The target is a STAS/SEC14 domain-containing protein.

Target sequence: MLSFFTSKDEQTFAIEVEGKVTKDDLKKFDNVVFEKFRNDQKFNVYAVIGDIDTPTAGAMFEELAIDAKRWSQYNKLAVVSEKDWLDKVSGALDKLPGVQAKHFPMDQMEAAWDWIKER

Starting nanobody, numbered sequentially along the chain: EVQLVESGGGLVQPGGSLRLSCAASGFPLVFAGYIHWVRRAPGKGEELVARINILEGSTYYADSVKGRFTISADISKNTAYLQMNSLRVEDTAVYYCARVGGYGGDYDNIDYFDHWGQGTLVTVSS

Backbone model:
Amino acid sequence: MLSFFTSKDEQTFAIEVEGKVTKDDLKKFDNVVFEKFRNDQKFNVYAVIGDIDTPTAGAMFEELAIDAKRWSQYNKLAVVSEKDWLDKVSGALDKLPGVQAKHFPMDQMEAAWDWIKER
Amino acid sequence: EVQLVESGGGLVQPGGSLRLSCAASGFPLVFAGYIHWVRRAPGKGEELVARINILEGSTYYADSVKGRFTISADISKNTAYLQMNSLRVEDTAVYYCARVGGYGGDYDNIDYFDHWGQGTLVTVSS
């Protein structure tokens, strides 16, 4: 499941991801992005990732980063989770042109917001 | 384009060893979730030989190969491997590597594998 929660920044989508993620969940995310930002505007994502398996996480990030039509609009991606293996995923995403991606443990949620807001 | 390419097959005597490679391109291996090795022997169906969780490192082996085969991955080379030791005549097969399909499904069900390599032939014969 992918759901939105209150963001601390006007250019940042705050999402929570847990359990099964479907193509409908990603379509909903894409529709929200389309409604809020023009095709030439960049945005950040603050993602709190709970209990998901590695194939689901891999497919989700592949869709968002490699296959997603909006990859050029991503600026910063903060990944907040207790899943340490997300360091490797964030590292791969950080190599995308114009994208910064970083993993934070759950006790560093405020540090992740501070990082999102840095210039 | 997502591609998997197997290599390292060949003719080997019983008791010998081979190392198979599965080179991934078009995607970072860290996004794969699981990589499986599957084999097709003459007159038999497909057998799931081994799998690895790329990110967590956990592995599974079929009883027929346990203790003799080792699956591994090198993320920096975007490649998975199958080390095959103490080979037997009954290990003769075409070996495929495969990626599990994305959103959900039974990750050990071959019908949910979305990308396959072309296969590499291993022949174990005197």

All structures and effects described here are computed predictions, and none has been confirmed by experiment.

## Mutant 1: N53→R + Y107→I

In the starting design, the first reference, the binder's N53 (CDR2) hydrogen-bonds to target T54, while Y107 (CDR3) hydrogen-bonds to target D53 and rests against P55. With both replaced, the modelled interaction gets much weaker. No reliable binding arrangement emerges. Arginine may be too long and isoleucine lacks a flat ring, but their effects cannot be separated.

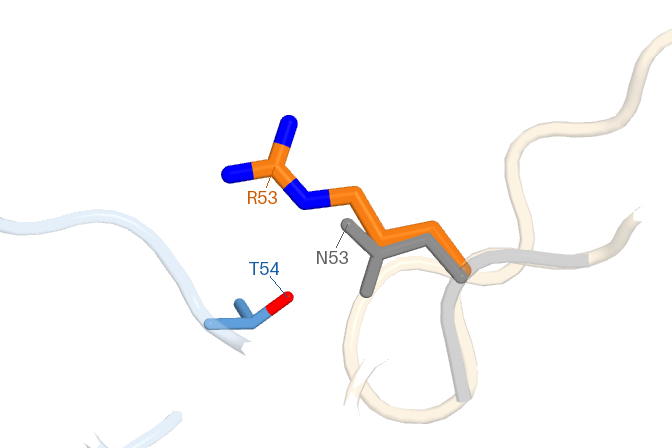
N53→R beside target T54, with the mutant laid onto the reference pose, the old side chain gray, the new one orange and target residues blue. In every panel, a dashed line is a polar contact in that particular model; the text goes by what most predictions agree on, which may be fewer bonds.

## Mutant 2: G33→A

This substitution adds a methyl group to a CDR1 glycine that grazes target T54 and P55. The predicted effect is strongly negative, and the binder's placement becomes uncertain. Such a response to a small addition suggests either a lack of room or a backbone shape that favors glycine.

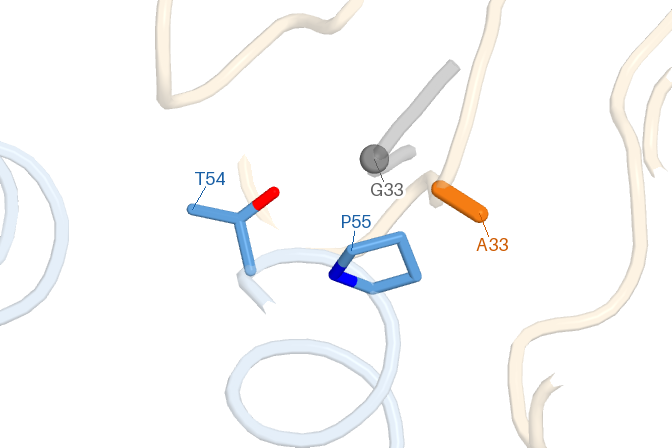
G33→A with target T54 and P55.

## Mutant 3: L55→E + E56→W

In CDR2, L55 lies against target T54, W85, K88 and V89, and E56 against T54 and W85. The double mutant is a far poorer predicted binder, with no dependable pose. Putting a carboxylate in leucine's largely nonpolar niche is a plausible cost, though the bulky tryptophan could also be responsible.

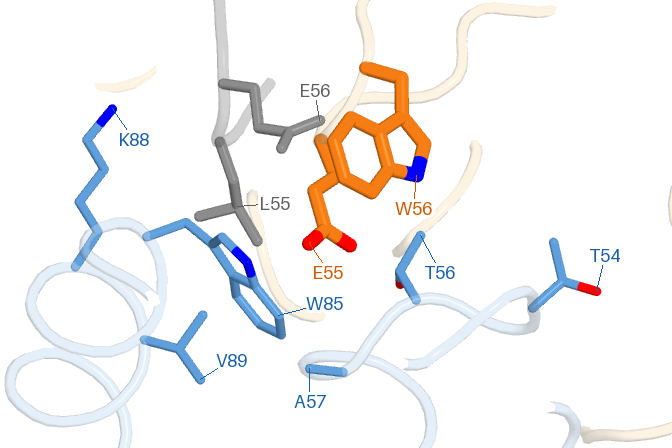
L55→E + E56→W with target T54, T56, A57, W85, K88 and V89.

## Mutant 4: Y103→K

Y103 in CDR3 contacts target V21, K23, L26, A59 and M60 and hydrogen-bonds to the backbone of A59. Lysine here is predicted to boost binding, and this mutant becomes the reference. K103 gives up those contacts and only brushes target K20, so the contacts do not explain the gain.

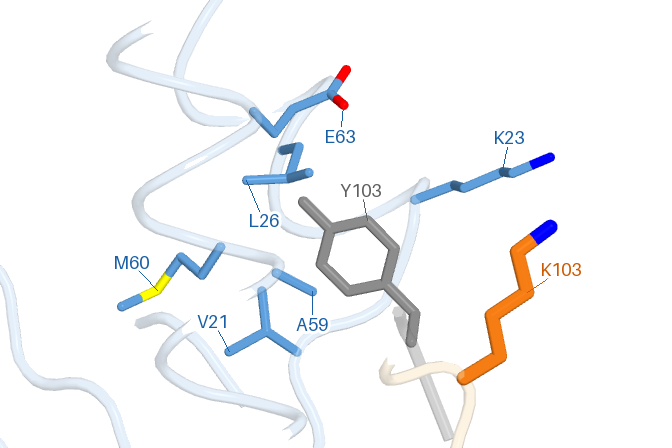
Y103→K with target V21, K23, L26, A59, M60 and E63.

## Mutant 5: K103→F + Y107→F

Phenylalanine replaces both K103, which skims target K20, and Y107, which lies on target D53 and P55 and hydrogen-bonds to the former. The modelled interaction gets stronger, and both substitutions pass into the reference.

F103 nestles among target V21, T22, K23, L26, A59, M60 and E63. F107 keeps the packing on D53 and P55 without the hydrogen bond, and the backbone of binder G102 gains a hydrogen bond to target T56. A nonpolar ring plausibly suits the aliphatic residues around position 103, but this pair alone cannot show which substitution earns the gain.

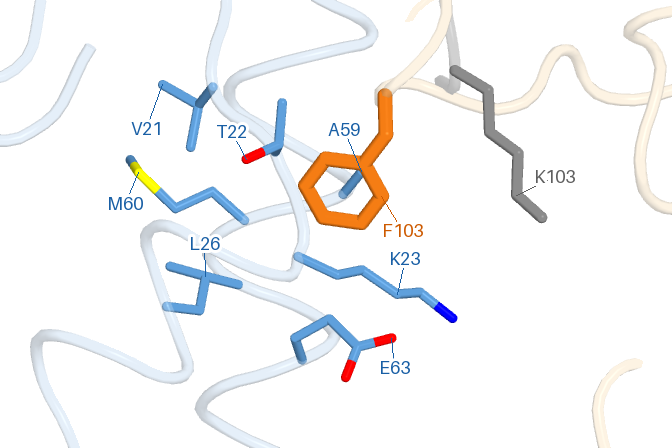
K103→F with target V21, T22, K23, L26, A59, M60 and E63.

## Mutant 6: F107→S

A small polar serine takes the place of the ring covering target D53 and P55. This mutant is expected to be a much weaker binder, and its position on the target is unresolved. Aromatic rings stack well on proline, and serine probably leaves that surface uncovered.

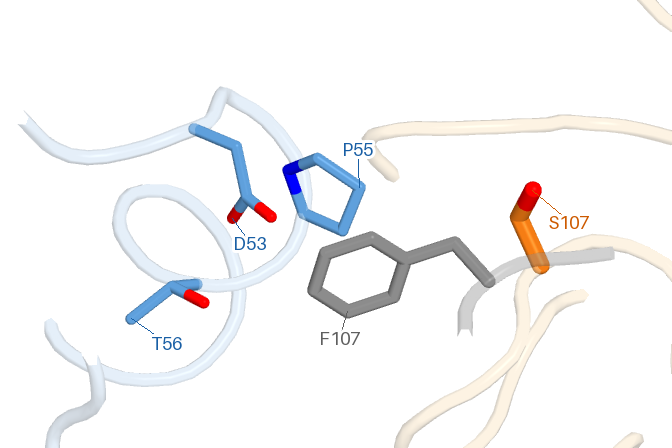
F107→S with target D53, P55 and T56.

## Mutant 7: G102→N

G102 in CDR3 meets target T56 through a backbone hydrogen bond. Asparagine is predicted to diminish binding sharply, leaving no trustworthy model of the complex. A side chain may keep the loop from approaching T56, or disfavor a turn that glycine adopts easily.

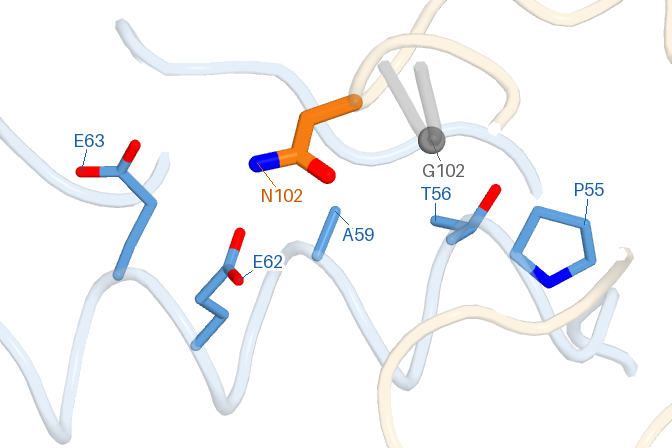
G102→N, laid onto the reference pose, with target P55, T56, A59, E62 and E63.

## Mutant 8: F107→V

Valine exchanges the ring on target D53 and P55 for a shorter, branched hydrocarbon. The predicted effect is large and negative, and no convincing pose is found. Taken with serine, this suggests that nonpolar character is insufficient here and that the ring's reach and flat face matter.

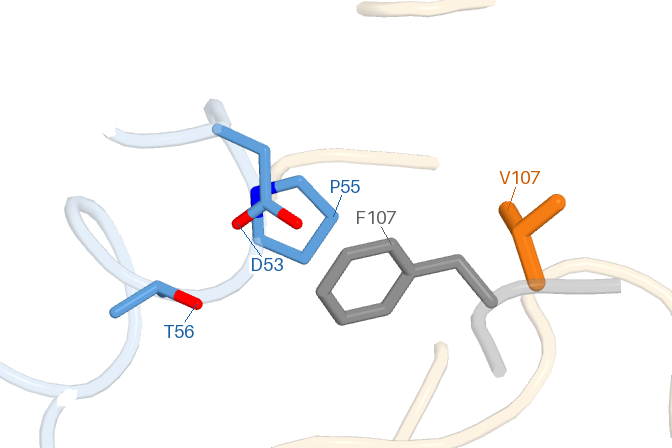
F107→V with target D53, P55 and T56.

## Mutant 9: Y34→I

Y34 in CDR1 is another aromatic residue resting on target P55. With isoleucine in its place, the modelled interaction gets far weaker. I34 still contacts P55, but binder F103 loses its contact with target M60. The tyrosine may therefore help position CDR3 as well as cover the proline.

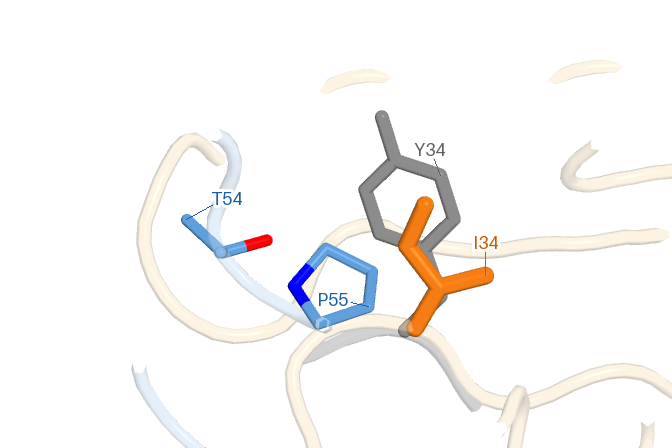
Y34→I with target T54 and P55.

## Mutant 10: G102→S

Serine puts a small side chain on the residue whose backbone bonds to target T56. The result is a much poorer predicted binder whose docking is uncertain. Since serine and asparagine fare alike, the likely requirement is glycine itself, for its compactness or its backbone freedom.

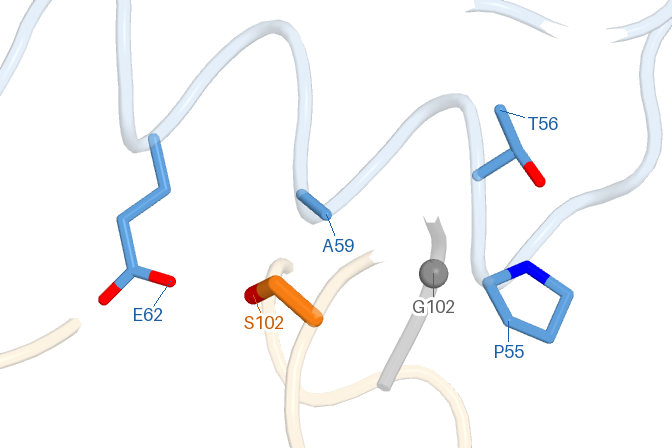
G102→S with target P55, T56, A59 and E62.

## Mutant 11: V30→I

V30 in CDR1 makes glancing contact with target K88, V89 and A92. Enlarging it by one carbon is predicted to diminish binding greatly. I30 settles against K88, which hardly accounts for so large a loss. One possibility is that the extra bulk disturbs the neighboring binder residue F31.

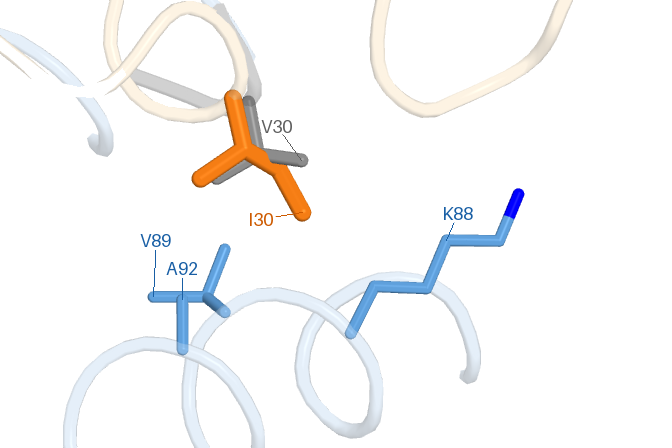
V30→I with target K88, V89 and A92.

## Mutant 12: P28→D

P28 in CDR1 has no persistent contact with the target. The predicted effect of aspartate is positive, and the mutant takes over as the reference. D28 only grazes target A92, so direct packing explains little. Removing proline may let the loop relax, or the negative charge may complement target lysines such as K88 from a distance.

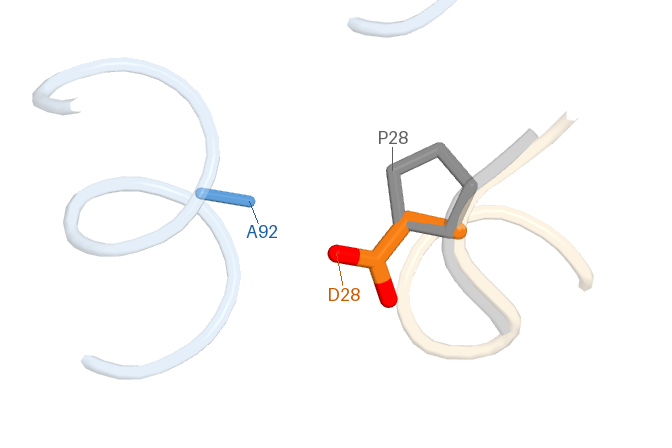
P28→D with target A92.

## Mutant 13: G57→D

G57 in CDR2 also lacks a lasting partner on the target. Aspartate leaves predicted binding essentially unchanged, and the reference keeps glycine. D57 forms no stable contact either, suggesting that this position has room for a side chain but offers the acid nothing.

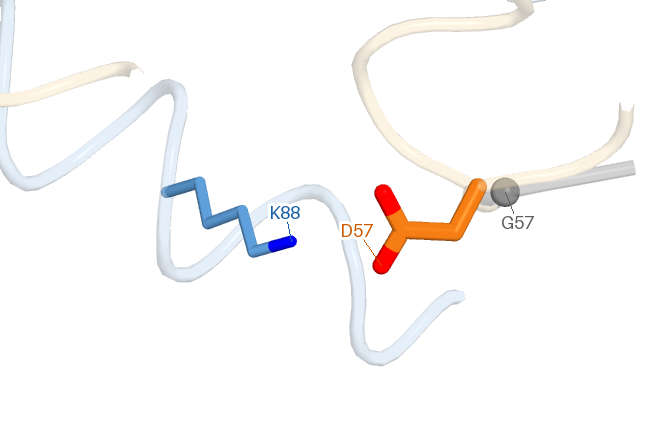
G57→D with target K88.

## Mutant 14: V100→A

Alanine trims the CDR3 valine that sits against target P55. The mutant is expected to be a weaker binder. A100 no longer holds that contact, binder G102 loses its hydrogen bond to target T56, and binder F107 parts from target D53. Valine probably braces the loop in addition to supplying its own packing.

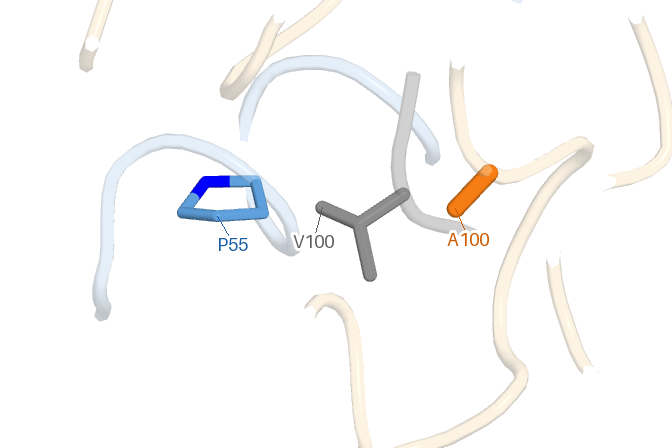
V100→A with target P55.

## Mutant 15: F107→Y

This substitution restores the hydroxyl to the ring lying on target D53 and P55. The modelled interaction gets weaker, so phenylalanine stays.

Y107 retains the packing and hydrogen-bonds to target K20, D53 and T56. However, binder G102 loses its bond to T56, and binder F103 its contact with target M60. The hydroxyl may compete for T56 and shift the loop, and its new bonds may not repay the cost of shedding water. This single reversal supports a contribution from Y107→F to the gain in mutant 5.

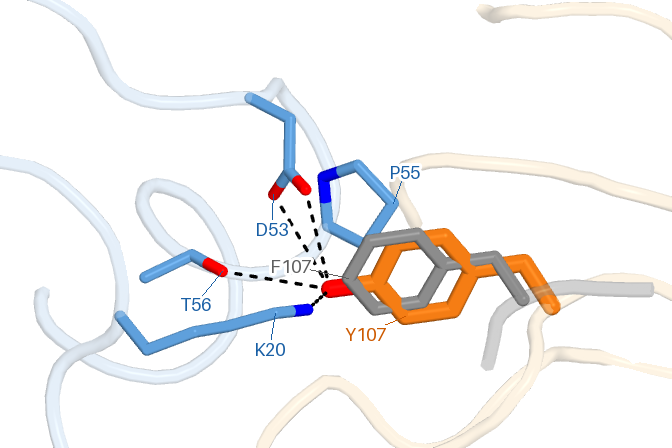
F107→Y with target K20, D53, P55 and T56.

## The resulting design

The best design is mutant 12, which carries P28→D + Y103→F + Y107→F relative to the start. It is a far better predicted binder than the starting nanobody, and its interface is modelled with confidence.

Final sequence: EVQLVESGGGLVQPGGSLRLSCAASGFDLVFAGYIHWVRRAPGKGEELVARINILEGSTYYADSVKGRFTISADISKNTAYLQMNSLRVEDTAVYYCARVGGFGGDFDNIDYFDHWGQGTLVTVSS

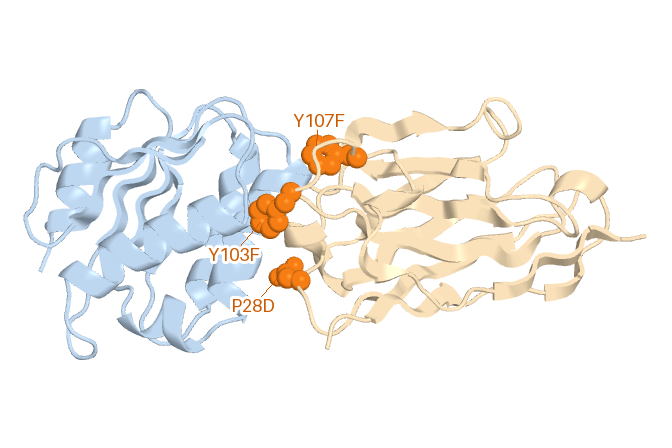
The whole final complex, with the target pale blue, the binder pale orange and the side chains that differ from the start as orange spheres.

## What this target wants

The predictions favor a close fit around the target stretch from D53 to T56. Binder Y34, V100 and F107 gather on target P55, and smaller replacements fare worse at each. At 107, phenylalanine is preferred even to a tyrosine that adds hydrogen bonds. Polar contacts come from binder N53 to target T54 and from the G102 backbone to target T56, with glycine favored at both 33 and 102.

Around this center, binder F103 occupies the patch containing target V21, L26 and M60, although lysine's advantage over tyrosine means a ring is not established as necessary there. Binder L55 and E56 meet target W85, and framework I75 leans on target K88. Binder F31 lies against target F61, V89, L93 and their neighbors, and R99 forms a salt bridge with target E62. These last five binder residues are supported by modelled contacts, since none is varied alone. At the rim, aspartate is favored over proline at 28.

The predictions argue against side chains at 33 and 102, loss of the rings at 34 and 107, trimming V100 and enlarging V30. They also disfavor the pairs N53→R + Y107→I and L55→E + E56→W.